Design of an antibody Fv against a TF-B3 domain-containing protein

The target was a TF-B3 domain-containing protein from Erythranthe guttata.

Target sequence: MQRAAELLARLEQEYNLPSFVKCMLPSNVSQGFWLHLPKKFCTVNLPNEDTPVVLVDELGREHTTSYLLGRNGLSAGWRAFSMKHKLLKGDLLIFLLTEPCKFKVIHFF

Starting Fv, with heavy (H:) and light (L:) chains each numbered sequentially: VH: QVQLQESGPGLVKPSETLSLTCTVSGGKVPSLLFLWTWIRQSPGKGLEWIGHIIYGKEVYYNPSLKSRLTISIDTSKTQFSLKLSSVTAADTAIYYCVRLDSFSSNEIWGQGTMVTVSS VL: DIQMTQSPSSLSASVGDRVTITCQASQDVDDYINWYQQKPGKAPKLLIYDTGTKMTGVPSRFSGSGSGTDFTFTISSLQPEDIATYFCQHMTRRSQAFGGGTKVEIK

Computed backbone of the complex, before any changes:
């Protein structure tokens, strides 16, 4: 927990990019595979429409997902990302918006 | 253009500590998002992962070397270091530093530096 | 510990031949396999990552496939500039492991 917050603070200082931390819930990684994003973040930083969003993993691999405006979340593609990275309940993810509709995703255990 | 250069003594006596430094030139991208790896290559073992650092702080070591191995990074000097204690002839190899930019999948290797362990 | 068993250790083929190199993992590696080319006197160069995704600029004759524990690297039509040693690598956030390499020569 503390290490994720420290890294986020350093990344925000060095890159000045929009970011947030998300703790994995059962609904994100085992039940339904839906990832709700912070509404304030989405309103400021994502398009005001349904759109593809790319997640870039720790090894630089790209994963396309679907952002749904009406629910402020990732749906299609998120299940595949979660399963490939073996995400578990309680895992922490930092989402760093590096380009329009593209997030660098950093996984903490 | 980013370039990596390994440096250190080419000859190390048995039982002593091997120290190498990898320096980065030509780039201004912060190292926190990079994966920094040491890899060595010898005729007897081929390519061998030594260890790596991710996010500037999380260090993972090859279990076979872990007890003798320290890897560190100084992001202020853009300097990635390796120390391997109690060396033997089995540690004779070409040592490479590698940087992976995980965002762009750009992987850059140094040219390698030969280290010989001999009395 | 994941061990990568690569075969063959060397091969000779004619220009235009199809070349296949295999890697077998000691346990399921979930498609985290990379393939490298190393020419004499040079550092290895990443050609393929995540089993089958080619790096920018890699010729179409190179390909990778596989799943679970069994992975293959193929050169569909060997060219003179493909003389090199090829390595597989398992790479995750926590560890990396290399195959023993395959030296490819032209007859």
């Amino acid at each position: 927990m503390q290490r994720a917050a420290e890294l986020l603070a350093r990344l925000e200082q060095e890159y000045n990019l929009p970011s947030f931390v998300k703790c994995m819930l059962p609904s994100n990684v085992s039940q339904g595979f839906w990832l709700h994003l912070p509404k304030k973040f989405c309103t400021v930083n994502l398009p005001n429409e349904d759109t593809p969003v790319v997640l870039v993993d720790e090894l630089g691999r790209e994963h396309t997902t679907s952002y749904l405006l009406g629910r402020n979340g990732l749906s299609a593609g998120w299940r595949a990302f979660s399963m490939k990275h073996k995400l578990l309940k309680g895992d922490l993810l930092i989402f760093l918006l590096t380009e329009p509709c593209k997030f660098k995703v950093i996984h903490f255990f | 253009q980013v370039q990596l250069q390994e440096s250190g003594p080419g000859l190390v006596k048995p039982s002593e500590t091997l120290s190498l430094t990898c320096t980065v030139s030509g780039g201004k991208v912060p190292s926190l998002l990079f994966l920094w790896t040491w890899i060595r290559q010898s005729p007897g073992k081929g390519l061998e992962w030594i260890g790596h650092i991710i996010y500037g702080k999380e260090v993972y070591y090859n279990p076979s070397l872990k007890s003798r191995l320290t890897i560190s990074i100084d992001t202020s000097k853009t300097q990635f270091s390796l120390k391997l204690s109690s060396v033997t002839a089995a540690d004779t190899a070409i040592y490479y530093c590698v940087r992976l930019d995980s965002f762009s999948s750009n992987e850059i290797w140094g040219q390698g530096t030969m280290v010989t362990v001999s009395s | 510990d994941i061990q990568m068993t690569q075969s063959p250790s060397s091969l000779s083929a004619s220009v235009g031949d199809r070349v296949t190199i295999t890697c077998q993992a000691s346990q399921d590696v979930d498609d985290y396999i990379n393939w490298y080319q190393q020419k004499p006197g040079k550092a290895p160069k990443l050609l393929i990552y995540d089993t089958g995704t080619k790096m920018t600029g890699v010729p179409s004759r190179f390909s990778g496939s596989g799943s679970g524990t069994d992975f293959t690297f193929t050169i569909s039509s060997l060219q003179p500039e493909d003389i090199a040693t090829y390595f597989c690598q398992h790479m995750t956030r926590r560890s990396q492991a290399f195959g023993g390499g395959t030296k490819v020569e032209i007859k």

All structures and changes in binding were predicted by computation, not measured at the bench.

The first candidate carried L:Y49L; relative to the starting Fv, which served as the template, predicted binding was essentially unchanged. Neither tyrosine nor leucine at this framework position kept a steady contact with the target. Elsewhere, L:Asp31 gained a salt bridge to target Lys84, without evident benefit. The change was not kept.

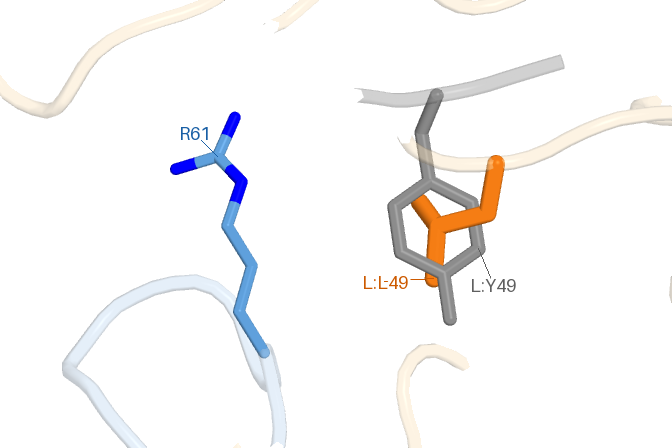
L:Y49L near target Arg61, with the old side chain in gray, the new one in orange and the target residue in blue. The close-ups each come from a single predicted structure, whose polar contacts are dashed; the text counts only contacts that most of the models share.

The effect of H:P30Y on predicted binding was neutral. In CDR-H1, proline had only grazed Glu14 on a target helix, and tyrosine did no more than brush target Arg10 and Glu14. The position probably lay too near the rim for the larger ring to bury useful surface. The template kept proline.

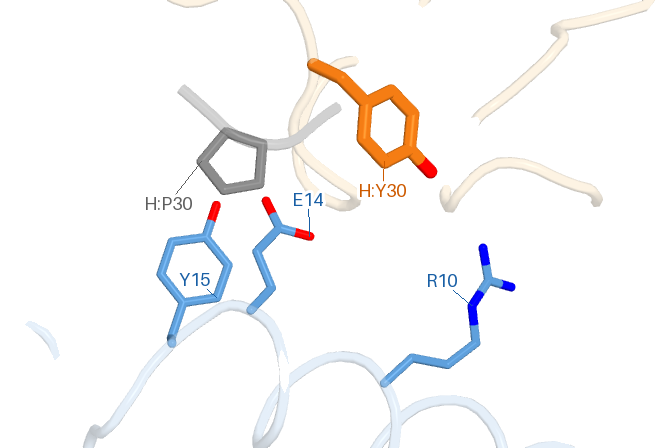
H:P30Y with target Arg10, Glu14 and Tyr15.

With L:D30S, the modelled association with the target seemed to improve. This CDR-L1 residue made only glancing contact with target Lys84 and Lys86, both before and after. The contacts did not explain the gain, since a negative charge was removed beside two lysines and L:Asp50 lost its salt bridge to target Arg61. The candidate became the template.

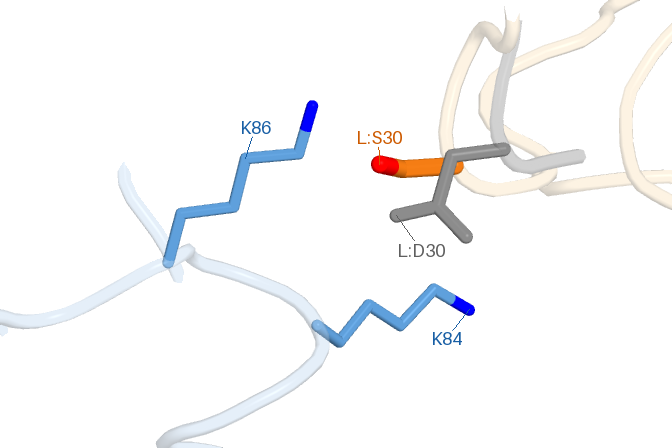
L:D30S with target Lys84 and Lys86.

Judged against the template, the L:Y32F candidate's predicted hold on the target was firmer. The CDR-L1 tyrosine had rested against target Arg61 and Lys84 and hydrogen-bonded to target His85. Phenylalanine lay against the target's helical Lys84 and His85, suggesting that this patch suited an aromatic ring without needing its hydroxyl. H:Tyr55 also gained a backbone hydrogen bond to target Arg10, and L:Asp31 a salt bridge to target Lys84. The change was carried forward.

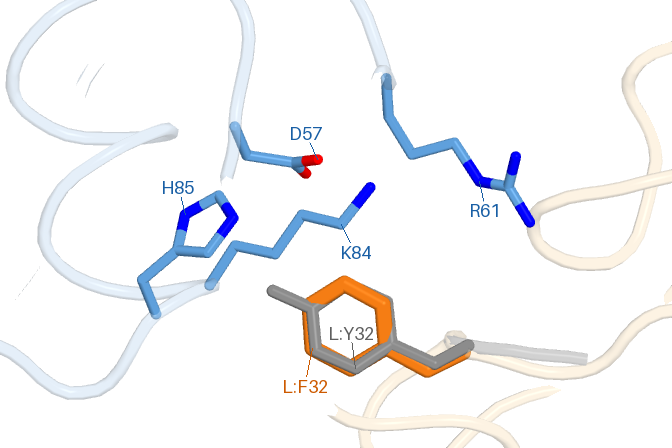
L:Y32F with target Asp57, Arg61, Lys84 and His85.

The next candidate, carrying H:S102T and H:S105Y, outperformed the template in predicted binding. Both changes lay in CDR-H3. H:Thr102 preserved serine's contact with target Leu59, its backbone-to-backbone hydrogen bond with target Gly60 and its hydrogen bonding to target Lys104, while adding contact with target Glu58. H:Tyr105 traded serine's hydrogen bonds to the target's Gly60 backbone and Arg61 for packing across target Leu59, Gly60 and Arg61.

Elsewhere, L:Ser30 settled against target Lys84 and hydrogen-bonded to its backbone, while H:Tyr55 lost its packing and hydrogen bond with target Glu58. Fuller coverage of the target loop and adjoining strand may have helped, but neither change could be credited alone. Both entered the template.

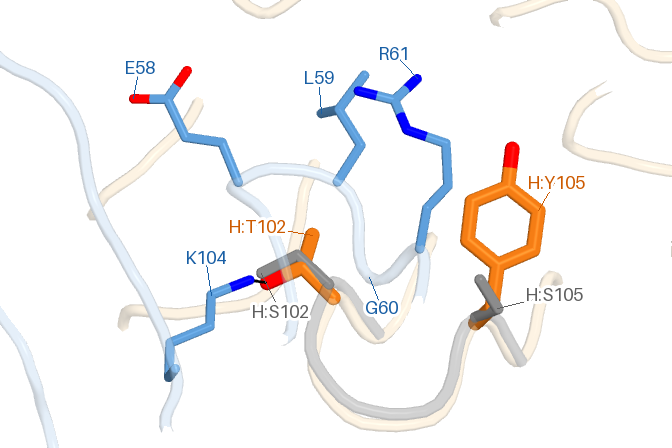
H:S102T and H:S105Y with target Glu58, Leu59, Gly60, Arg61 and Lys104.

Next came L:T92D; relative to the template, computed binding stayed about the same. Threonine and aspartate alike only skimmed target Leu59 from CDR-L3, and the added charge found no partner on the target. Threonine was retained.

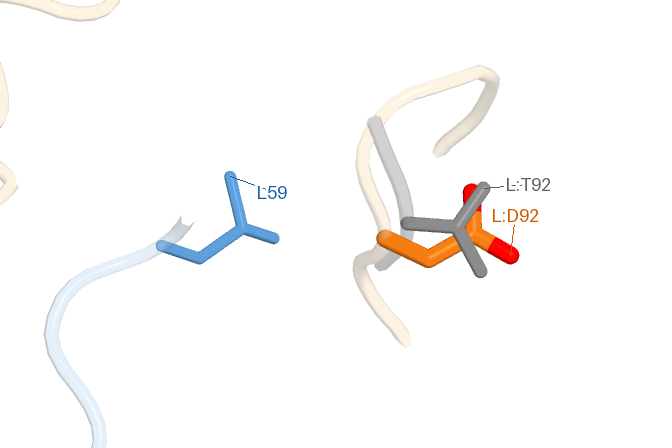
L:T92D with target Leu59.

The effect of H:T102F together with L:S30Y on predicted binding was severely detrimental. The complex could not be modelled with confidence, so the new contacts were unknown. In the template, H:Thr102 had fitted against target Glu58 and Leu59 and hydrogen-bonded to target Gly60 and Lys104, while L:Ser30 had bonded to the backbone of target Lys84. Aromatic rings may have crowded these close polar contacts, although either change could have been responsible. Both were discarded.

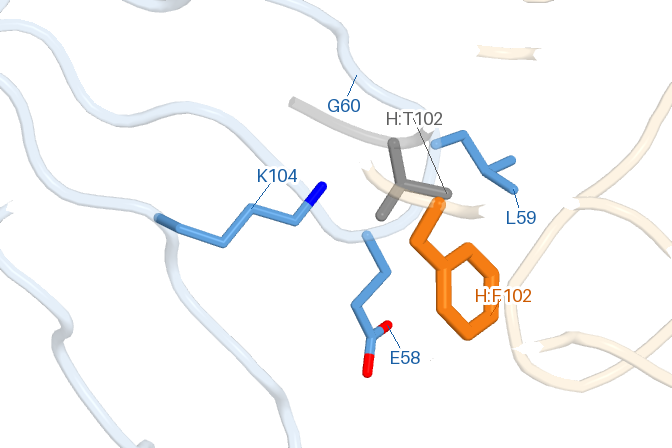
H:T102F with target Glu58, Leu59, Gly60 and Lys104.

With H:L33F, the modelled association seemed to hold. The CDR-H1 leucine had nestled among target Leu11, Tyr15 and Lys104, and phenylalanine kept these neighbors while reaching target Leu96. L:Phe32 gained contact with target His63, and L:Tyr49 lost contact with target Arg61. This largely hydrophobic patch apparently accepted either side chain, and leucine stayed in the template.

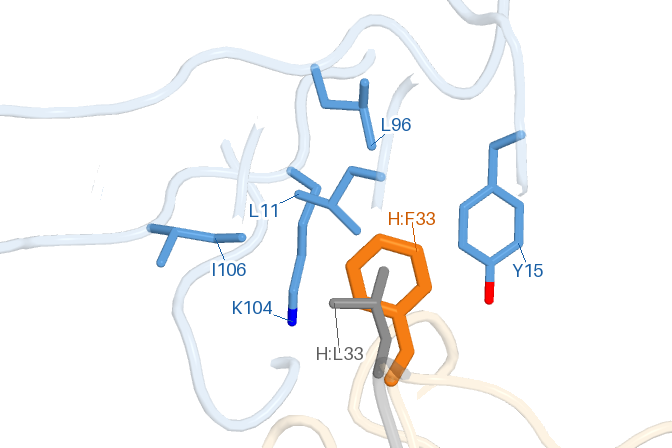
H:L33F with target Leu11, Tyr15, Leu96, Lys104 and Ile106.

Compared with the template, the candidate combining H:L32I and L:M91E had a firmer predicted hold. In CDR-H1, isoleucine kept leucine's packing against target Arg10 and Leu11 and its backbone hydrogen bond to target Glu14, but no longer packed against that glutamate. In CDR-L3, L:Glu91 lay against target Leu59 as methionine had, and added a backbone hydrogen bond to target Arg61. That bond or a better fit to the helix might have contributed, but the changes were not tested separately. Both were carried forward.

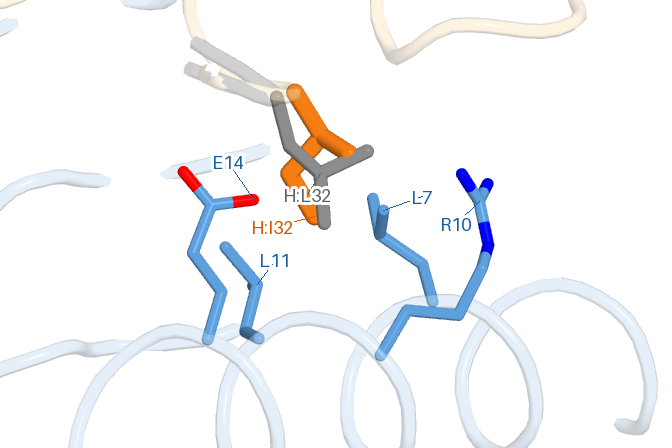
H:L32I with target Leu7, Arg10, Leu11 and Glu14.

A candidate carrying H:T102E and L:S30W fell far short of the template in predicted binding. No reliable placement on the target emerged. The changes again replaced the threonine that had hydrogen-bonded to target Gly60 and Lys104 and the serine that had bonded to the backbone of target Lys84. Together with the earlier pair, this suggested that at least one of the two sites needed a small side chain, without showing which. The template was left as it was.

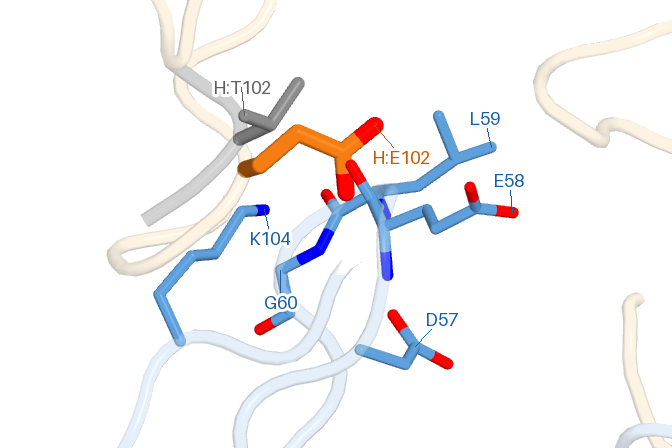
H:T102E, laid onto the template's pose, with target Asp57, Glu58, Leu59, Gly60 and Lys104.

The following candidate paired H:L35D with H:F103V; relative to the template, predicted binding deteriorated sharply. H:Leu35 in CDR-H1 had touched target Leu59, and H:Phe103 in CDR-H3 had spread over target Val56, Thr98, Glu99 and Lys102. The new complex was too uncertain for its contacts to be read. A charge beside the hydrophobic target Leu59 was one plausible cause, and the short, branched valine was another. Neither change was kept.

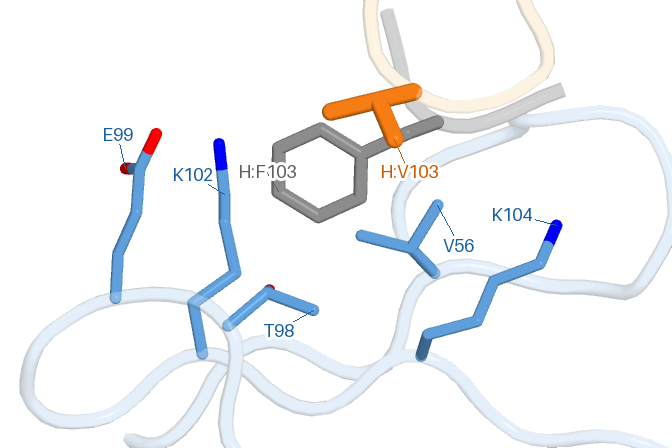
H:F103V, laid onto the template's pose, with target Val56, Thr98, Glu99, Lys102 and Lys104.

The effect of H:F103L on computed binding was favorable. Leucine gave up the ring's contacts with target Val56, Thr98, Glu99 and Lys102 and leaned instead on Lys104 in a target strand. H:Tyr55 also regained its hydrogen bond to target Glu58. An aromatic ring was thus dispensable here, and leucine may have fitted better along the hydrocarbon part of the lysine. This candidate became the template.

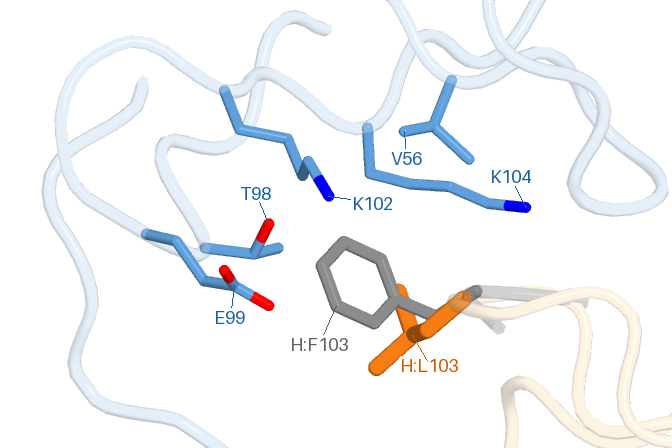
H:F103L with target Val56, Thr98, Glu99, Lys102 and Lys104.

With H:I54L, the modelled association seemed to deteriorate. The CDR-H2 isoleucine had made marginal contact with target Glu58 and Leu59, and leucine brushed only the glutamate. So small a difference did not explain the loss, though isoleucine's branching may have helped to shape the binder loop. The change was dropped.

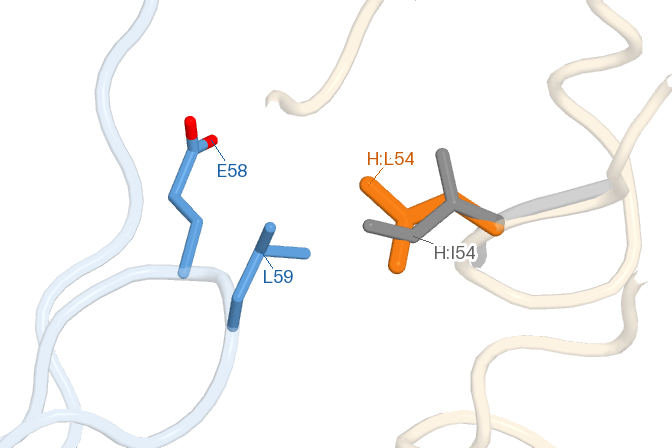
H:I54L with target Glu58 and Leu59.

Judged against the template, the H:S31R candidate's predicted hold was neither firmer nor looser. The CDR-H1 serine had hydrogen-bonded to target Tyr15, whereas arginine lay against that ring and formed a salt bridge with target Glu14. Meanwhile, H:Tyr55 lost its hydrogen bond to target Glu58. Gains and losses may have cancelled, and serine was retained.

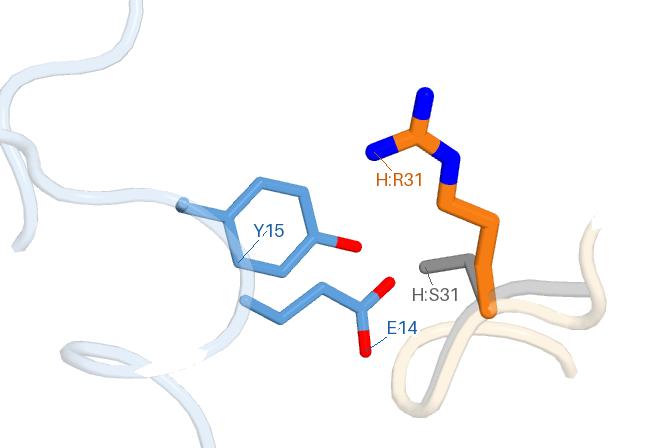
H:S31R with target Glu14 and Tyr15.

The candidate carrying H:Y55L underperformed the template in predicted binding. Leucine preserved the CDR-H2 tyrosine's packing against target Leu7 and Ile106, but lost its hydrogen bond to target Glu58 and its backbone hydrogen bond to target Arg10. At target Lys84, L:Asp31 gained packing and a salt bridge while L:Ser30 lost its packing. Hydrophobic contact alone appeared insufficient to replace H:Tyr55, which was kept.

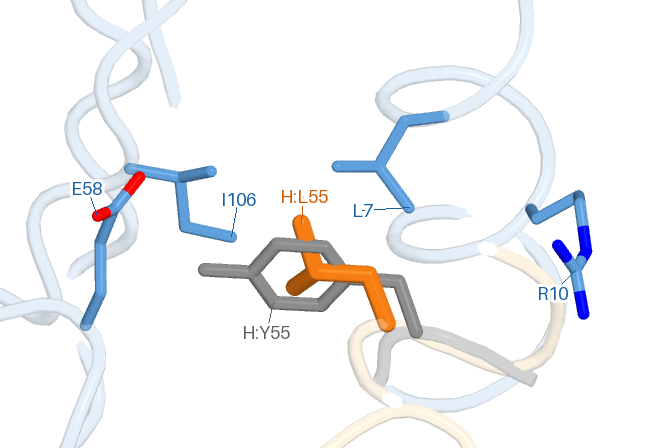
H:Y55L with target Leu7, Arg10, Glu58 and Ile106.

The best design overall carried H:L32I, H:S102T, H:F103L, H:S105Y, L:D30S, L:Y32F and L:M91E. It was predicted to bind far better than the starting Fv, and its interface was modelled with confidence.

Final Fv: VH: QVQLQESGPGLVKPSETLSLTCTVSGGKVPSILFLWTWIRQSPGKGLEWIGHIIYGKEVYYNPSLKSRLTISIDTSKTQFSLKLSSVTAADTAIYYCVRLDTLSYNEIWGQGTMVTVSS VL: DIQMTQSPSSLSASVGDRVTITCQASQDVSDFINWYQQKPGKAPKLLIYDTGTKMTGVPSRFSGSGSGTDFTFTISSLQPEDIATYFCQHETRRSQAFGGGTKVEIK

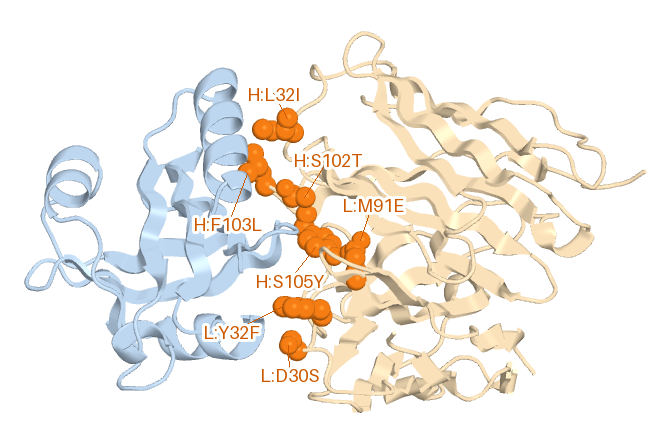
The whole final complex, with the target in pale blue, the binder in pale orange and the side chains that differ from the start as orange spheres.

Taken together, the predictions favored a binder that enclosed the target from Glu58 to Arg61. H:Leu100, H:Thr102, H:Tyr105 and L:Glu91 surrounded target Leu59, while target Glu58 received a hydrogen bond from H:Tyr55 and a salt bridge from L:Arg93. The favored CDR-H3 combined a small hydrogen-bonding residue at H:102 with a tyrosine at H:105, adopted as a pair, and a leucine at H:103 against target Lys104. In CDR-H2, isoleucine at H:54 and tyrosine at H:55 were each preferred to leucine.

Along the target's first helix, the favored design placed hydrophobic side chains at H:32 and H:33 against target Leu11, with leucine or phenylalanine serving about equally at H:33. Salt bridges joined H:Lys57 to target Glu6 and H:Glu58 to target Arg3. Around target Lys84 and His85, the predictions preferred serine to aspartate at L:30 and phenylalanine to tyrosine at L:32.

The predictions offered no reward for the larger or charged residues tried at H:30, H:31 and L:92. They weighed most heavily against enlarging H:102 and L:30 together, and against combining an acidic residue at H:35 with valine at H:103.